# Mutating a minibinder against a Sphingobacterium DUF5675 protein

A lone histidine sat among the loops of the target site, which also took in a helix rich in arginine. The target was a DUF5675 domain-containing protein from Sphingobacterium, and the starting design was a 63-residue minibinder.

Target sequence: MEIEVKRSRQGKNSTLSALYIDGEQVCYVLEDSVRDEKIKGSTAIPAGRYKLAFRHYGRMHGRYHRLFPDFHKGMIQLMDVPNFSYIYIHMGNNFSDTAGCLLVGQKVKYFKKQKEYEIRQSRKAYVALYKRLAAAMEKGEVFIKIHELSSWGNELSS

Starting binder: VDFSRFDFDTPEGAYDVFELLLARGDKRLLREVLRYLRRKYGDRFARKFRNFYGWYLRTFLDD

Folding the sequences together gives this model.
Amino acid sequence: MEIEVKRSRQGKNSTLSALYIDGEQVCYVLEDSVRDEKIKGSTAIPAGRYKLAFRHYGRMHGRYHRLFPDFHKGMIQLMDVPNFSYIYIHMGNNFSDTAGCLLVGQKVKYFKKQKEYEIRQSRKAYVALYKRLAAAMEKGEVFIKIHELSSWGNELSS
Amino acid sequence: VDFSRFDFDTPEGAYDVFELLLARGDKRLLREVLRYLRRKYGDRFARKFRNFYGWYLRTFLDD
Repeated sequence: MEIEVKRSRQGKNSTLSALYIDGEQVCYVLEDSVRDEKIKGSTAIPAGRYKLAFRHYGRMHGRYHRLFPDFHKGMIQLMDVPNFSYIYIHMGNNFSDTAGCLLVGQKVKYFKKQKEYEIRQSRKAYVALYKRLAAAMEKGEVFIKIHELSSWGNELSS
Repeated sequence: VDFSRFDFDTPEGAYDVFELLLARGDKRLLREVLRYLRRKYGDRFARKFRNFYGWYLRTFLDD
């Protein structure tokens, strides 16, 4: 299985993307800004193709499992990300809710004065996506392909 | 507390600090962490870390 994240818009501190499974958009993704050189805690990961794996240990999984005991058995980690450690698919609403992770949501909110994107319904999007990805990861290898930011203007649904 | 032993630049390292802050329940310790981060990494990093902790509390403790 291969899922695709297509970067389409950049706010002041964030990168907005759409996530696709088999050509169907299933949610939005919010990341830190794309940069030529990493700024600690404030940089999106490089575009590329990454294997997904469970991380069954650590404090993040512990908190997610307490919140979702019925199905959450490990963080979904992007493996072998250059110069980054512990990059997860993650809940959150804005660029401050992560240190390079991929935040997922069902809705986009744009703050015109701040020139900043945020996402909403992150818990709903996360639970739905996690269950699909975890099921696929139990059956075989799952990869995520992150496509570099496009220059064509793309109007995203709110 | 020896803040140099923590990896503030990773999600797991940040979570380690969040759990220490919760275990201590001491607002003074949070101020000390933020002062350390401002000195070492600058104001933007420290502000982002504080916001990340705020999100952590709202997501896992105040839901």

Every structure and change in binding described here was computed, and none was measured. Each step mutated the template, meaning the best binder up to that point.

## 1. Glutamate 12 to tryptophan

Binder Glu12 lay in helix 1, its partners unknown because the starting design could not be reliably placed on the target. The takeaway was that predicted binding deteriorated. Placement remained uncertain, and the mutation was dropped.

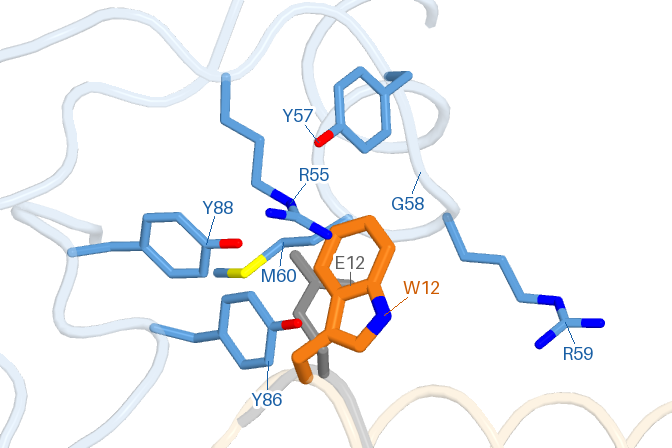
Glutamate 12 (gray) to tryptophan (orange), with target residues in blue, including Arg55, Met60 and Tyr88. In every panel, a dashed line is a polar contact in that particular model; the description keeps to bonds found in a majority of the models.

## 2. Glutamate 12 to glutamine, phenylalanine 60 to leucine

This step changed binder Glu12 and the loop residue Phe60, neither with known contacts. In a word, the prediction was worse. No dependable pose emerged to implicate either mutation, and both were discarded.

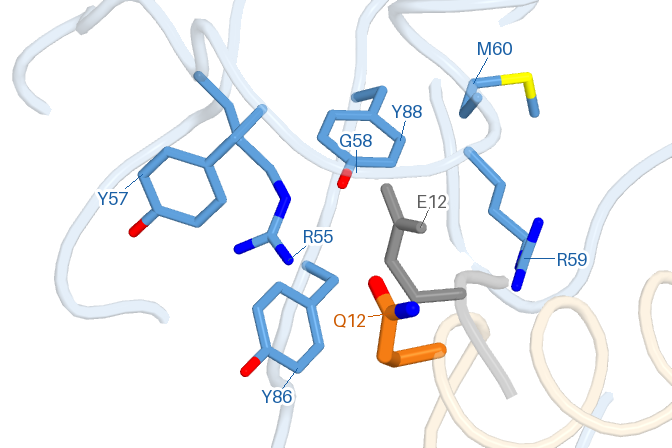
Glutamate 12 to glutamine, with target Arg55, Tyr86 and Tyr88.

## 3. Lysine 48 to glutamate

The charge was reversed at binder Lys48, in helix 3, whose partners were unresolved. Predicted binding became neither stronger nor weaker. The pose stayed uncertain and the template stood.

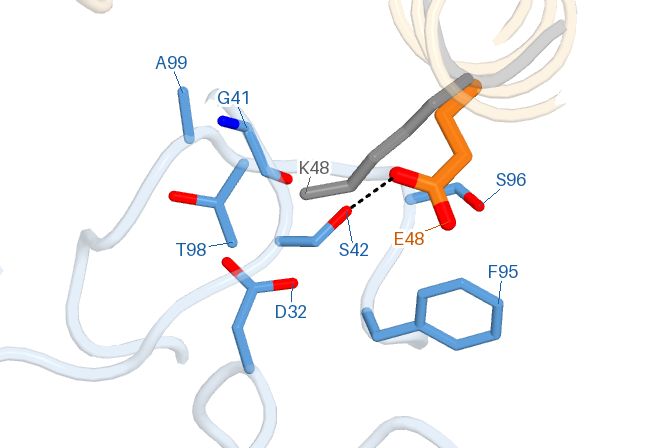
Lysine 48 to glutamate, with target Asp32, Phe95 and Thr98.

## 4. Threonine 10 to leucine

Binder Thr10 occupied a loop and had no established contacts. The variant was predicted to be a worse binder than the template. It was set aside, with no trustworthy structure to explain why.

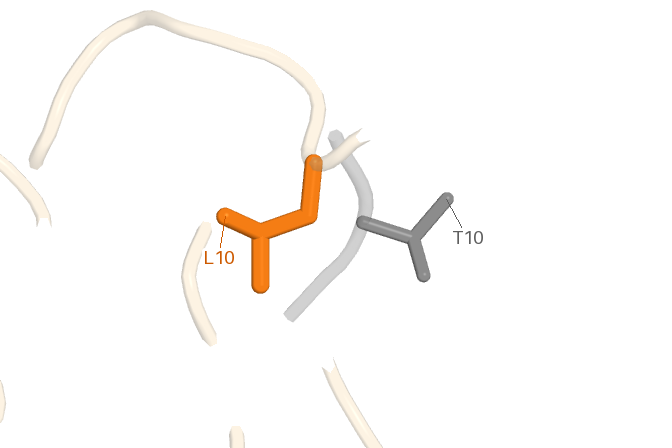
Threonine 10 to leucine, with the old binder overlaid on the new pose and no target residue near enough to draw.

## 5. Phenylalanine 45 to valine

This mutation removed the ring of binder Phe45, in helix 3, whose contacts were also unknown. In silico, affinity was on par with the template. Valine made no consistent contact with the target and was not kept.

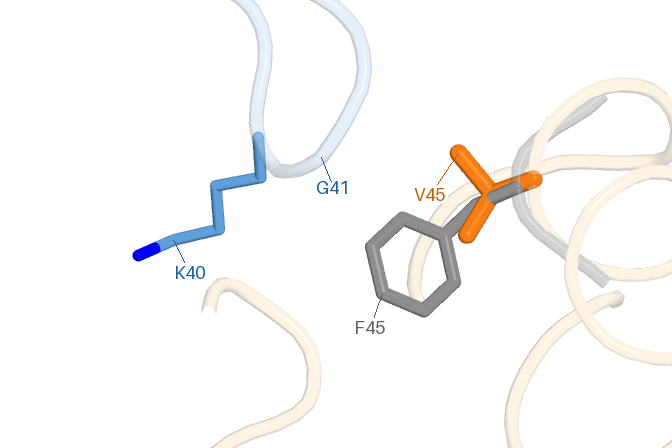
Phenylalanine 45 to valine, with target Lys40 and Gly41.

## 6. Phenylalanine 60 to tyrosine

Binder Phe60, still without defined partners, received a hydroxyl group. The upshot was that modelled binding deteriorated. The pose was too doubtful to suggest a cause, and phenylalanine stayed.

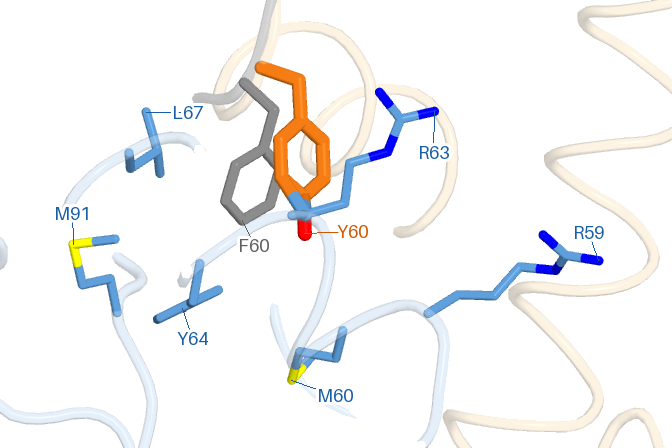
Phenylalanine 60 to tyrosine, with target Arg63, Tyr64 and Leu67.

## 7. Glutamate 12 to tyrosine

An aromatic ring replaced the acid of binder Glu12, its contacts still unresolved. The computed result, in a word, was worse, again without a reliable pose, so the template held. Every replacement at this position had removed a negative charge, hinting that the charge mattered.

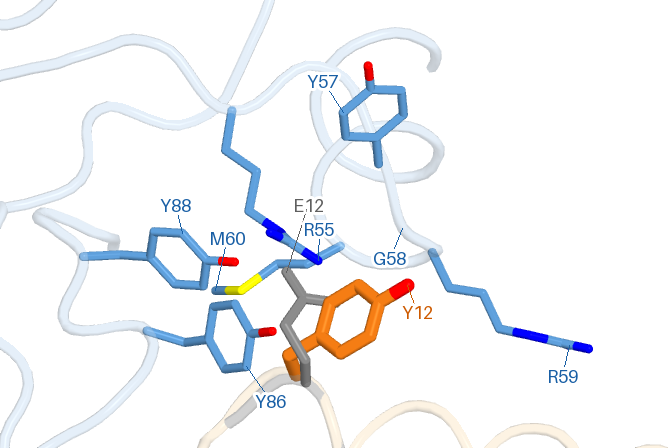
Glutamate 12 to tyrosine, with target Arg55, Arg59 and Tyr88.

## 8. Glutamate 19 to arginine, lysine 48 to glutamine

Binder Glu19, in helix 1, became positive and Lys48 became neutral; neither had known partners. The expected effect was weaker binding. Placement was too uncertain to explain the loss, and neither mutation was retained.

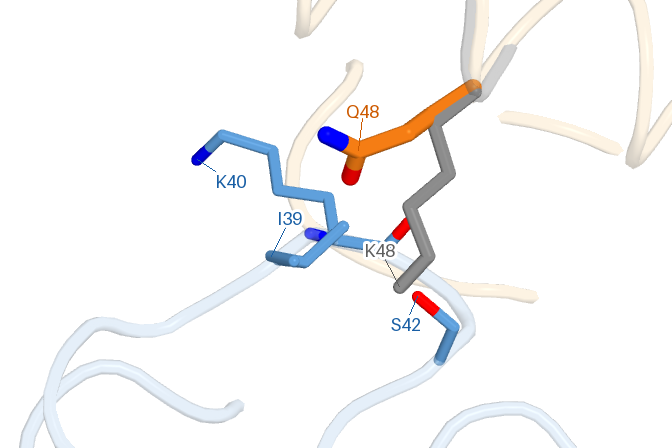
Lysine 48 to glutamine, with the old binder overlaid on the new pose beside target Ile39, Lys40 and Ser42.

## 9. Proline 11 to aspartate, tyrosine 15 to phenylalanine

Binder Pro11 and Tyr15 both lay in helix 1, with no assignable contacts. Against this target, the variant was predicted to be a far better binder, and it became the template.

A defined pose now appeared. Binder Asp11 hydrogen-bonded to target His90, Thr98 and the Ala99 backbone, while nestling against Met60, Thr98 and Cys101. Binder Phe15 rested on target Arg59 and Met60. The carboxylate plausibly anchored the helix while the ring covered nonpolar surface, but neither mutation was tested alone.

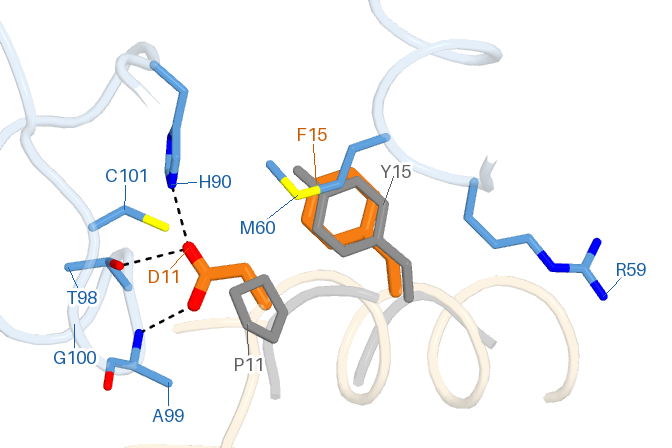
Proline 11 to aspartate and tyrosine 15 to phenylalanine, with target Arg59, Met60, His90 and Thr98.

## 10. Leucine 22 to arginine

Binder Leu22, in helix 1, only grazed target Arg63. In silico, affinity improved over the template, and the mutation was carried forward. The new arginine sat near that same positive residue, normally an unfavorable arrangement, so the contacts did not explain the gain.

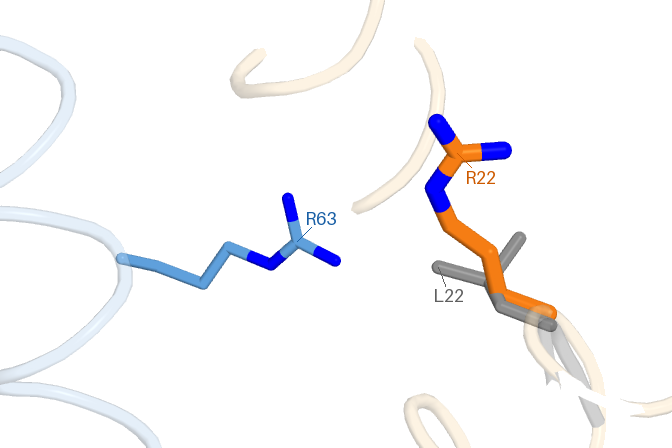
Leucine 22 to arginine, with target Arg63.

## 11. Lysine 48 to leucine

Binder Lys48 now formed a salt bridge with target Asp32, hydrogen-bonded to the backbones of Gly41, Phe95 and Thr98, and lay against Phe95 and Ser96. The takeaway for leucine was that predicted binding deteriorated, so lysine stayed.

Leucine preserved the packing but lost the polar bonds, probably the decisive cost. New links from binder Asp9, Glu12 and Arg44 to target Lys40, the Met60 backbone and Asn13, respectively, did not compensate.

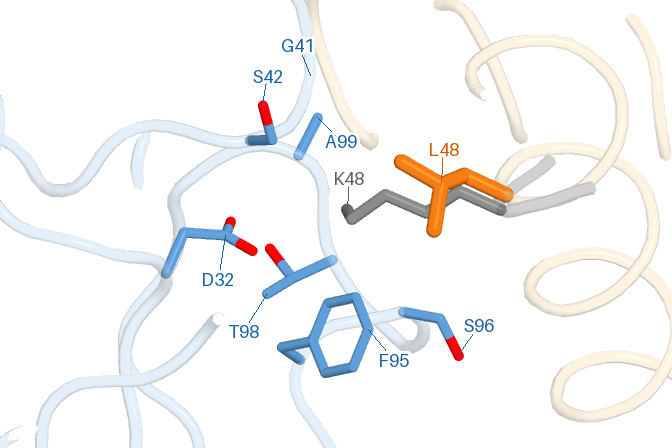
Lysine 48 to leucine, with target Asp32, Gly41, Phe95 and Ser96.

## 12. Aspartate 11 to glutamine, phenylalanine 15 to tyrosine

Binder Asp11 bonded to target His90, Thr98 and Ala99, while binder Phe15 touched target Arg59, Met60 and Arg63. Summed up briefly, the prediction was far worse, and both mutations were rejected.

Glutamine kept the bonds to target His90 and Thr98 but lost the one to the Ala99 backbone, and tyrosine no longer touched Arg63. Binder Glu12 also left target Gly58, although binder Asp9 gained a salt bridge to target Lys40. A longer, uncharged residue at 11, the hydroxyl at 15, or both may have spoiled the fit.

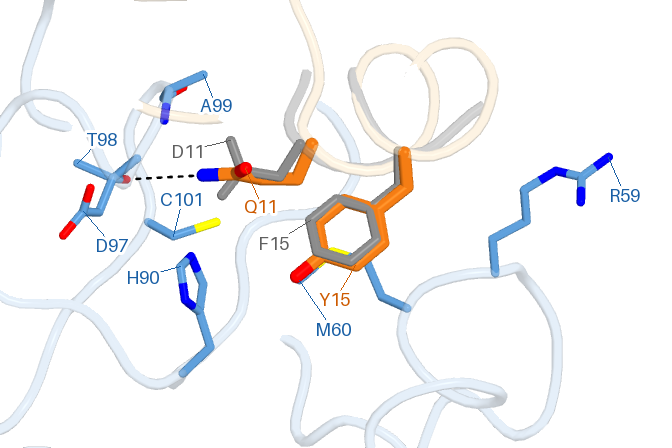
Aspartate 11 to glutamine and phenylalanine 15 to tyrosine, with target Met60, His90, Thr98 and Ala99.

## 13. Lysine 48 to glutamate

The mutation from step 3 returned, this time with binder Lys48 engaging target Asp32 and the nearby backbone. The modelled effect was much weaker binding, leaving the template unchanged.

Glutamate merely brushed target Lys40. Binder Glu12 lost its packing against target Tyr88, while binder Asp9 paired with target Lys40. An acid was probably repelled where lysine had fitted. The same change may have been neutral earlier because that template had no settled interface to lose.

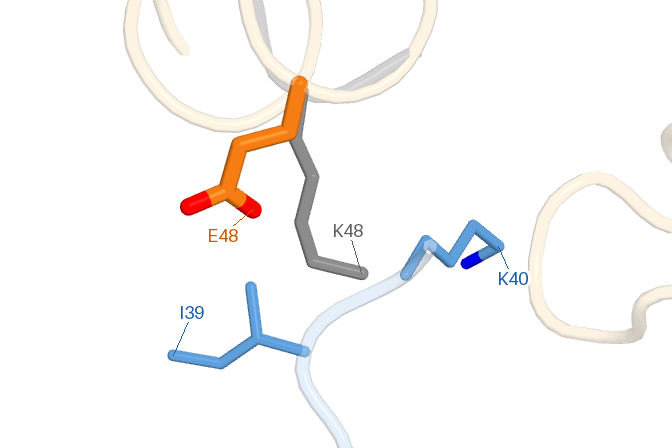
Lysine 48 to glutamate, with the old binder overlaid on the new pose beside target Ile39 and Lys40.

## 14. Asparagine 51 to arginine

Binder Asn51, in helix 3, made glancing contact with target Ser96 and Asp97. The variant was predicted to be about as good a binder as the template and was not adopted. Arginine leaned on target Ser96 and hydrogen-bonded to it, perhaps gaining only enough to offset the cost of ordering a flexible side chain.

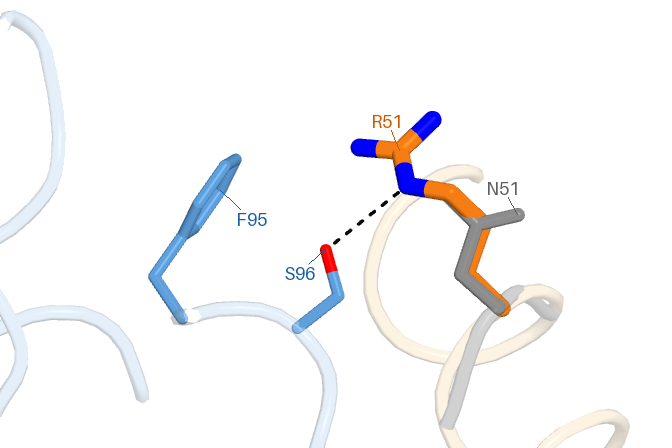
Asparagine 51 to arginine, with target Phe95 and Ser96.

## 15. Glutamate 19 to aspartate

Binder Glu19 rested against target Arg59 and formed a salt bridge with Arg63. Computed affinity improved with aspartate, and this variant became the template.

The shorter acid kept those contacts and added a salt bridge to target Arg59, which binder Asp16 now also touched. Binder Leu61 met target Leu67 and hydrogen-bonded through its backbone to target Arg63. Shortening the side chain may have let the binder settle closer to the arginines.

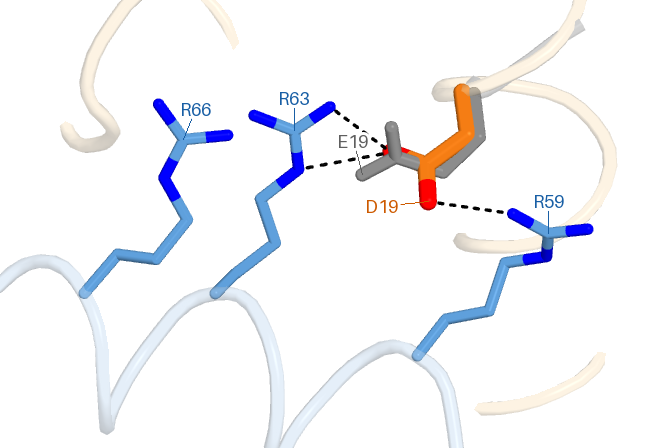
Glutamate 19 to aspartate, with target Arg59, Arg63 and Arg66.

## 16. Aspartate 63 to glutamine

The binder's terminal Asp63 formed salt bridges with target Arg63 and Arg66. The takeaway was that predicted binding held steady, so aspartate remained. Glutamine offered both arginines hydrogen bonds and packing instead, while binder Leu61 lost its contacts with target Arg63 and Leu67. Gains and losses apparently balanced.

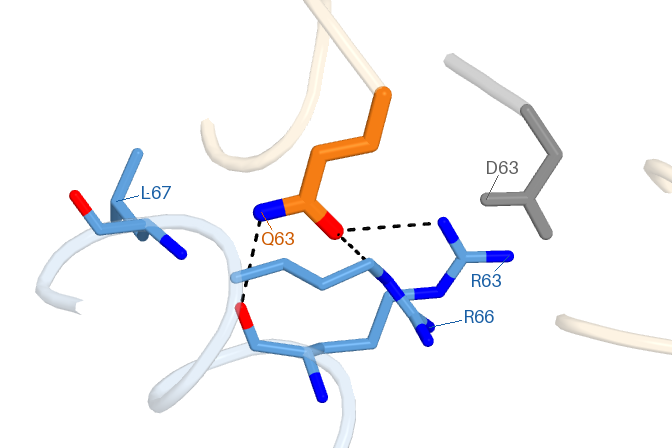
Aspartate 63 to glutamine, with the old binder overlaid on the new pose beside target Arg63, Arg66 and Leu67.

## 17. Lysine 48 to isoleucine, phenylalanine 60 to tyrosine

Binder Lys48 held its polar network around target Asp32, and binder Phe60 lay against target Arg63, Tyr64 and Leu67. In short, the prediction was far worse, and the pair was dropped. The binder could no longer be placed reliably. Losing lysine's bonds probably contributed, but tyrosine alone had also fared worse in step 6, so the blame could not be assigned.

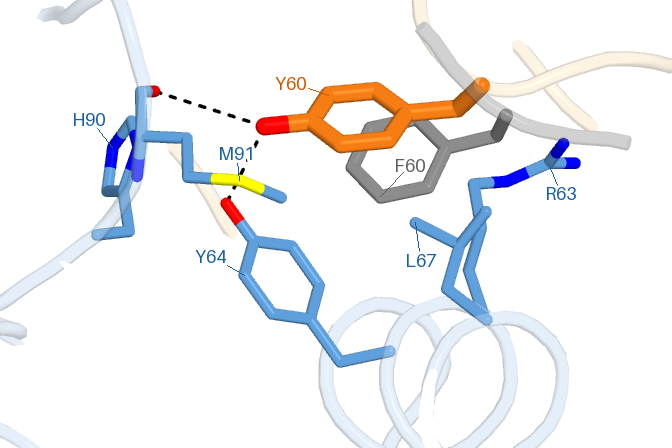
Phenylalanine 60 to tyrosine, with target Arg63, Tyr64 and Leu67.

## The resulting design and what the target favored

The best design came from step 15. It carried proline 11 to aspartate, tyrosine 15 to phenylalanine, glutamate 19 to aspartate and leucine 22 to arginine. It was predicted to bind far better than the start, through a confidently modelled interface.

Final binder: VDFSRFDFDTDEGAFDVFDLLRARGDKRLLREVLRYLRRKYGDRFARKFRNFYGWYLRTFLDD

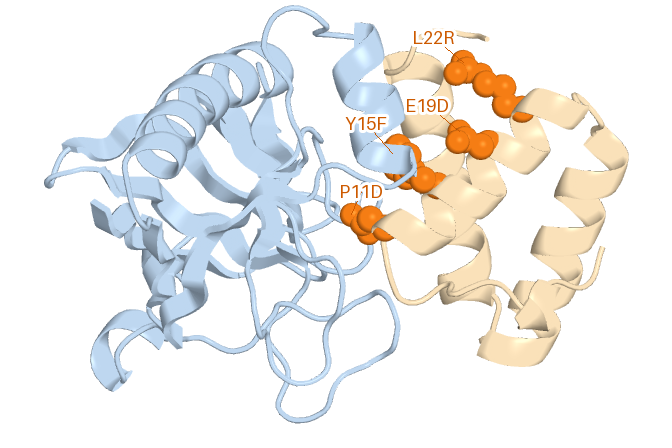
The whole complex, with the target pale blue, the binder pale orange and side chains that differ from the start as orange spheres.

On binder helix 1, the predictions favored Asp11 and Phe15 as a pair, the short acid facing target His90 and the ring covering Met60. They also favored glutamate at 12, which ultimately paired with target Arg55, and aspartate at 19, bridging target Arg59 and Arg63. Binder Arg22 helped for reasons that remained unclear.

On helix 3, they favored lysine at 48, whose amine suited target Asp32 and the surrounding backbone. Binder Phe52 and Trp55 added aromatic packing but were never varied, and Phe60 covered the target's helix. Positions 51 and 63 each tolerated another polar residue.

The changes to avoid, by these predictions, were removing the acid at 12, placing a hydrophobic or acidic residue at 48, and combining glutamine at 11 with tyrosine at 15. Leucine at 10 and tyrosine at 60 were also disfavored, though each was tested alone only before the pose had settled.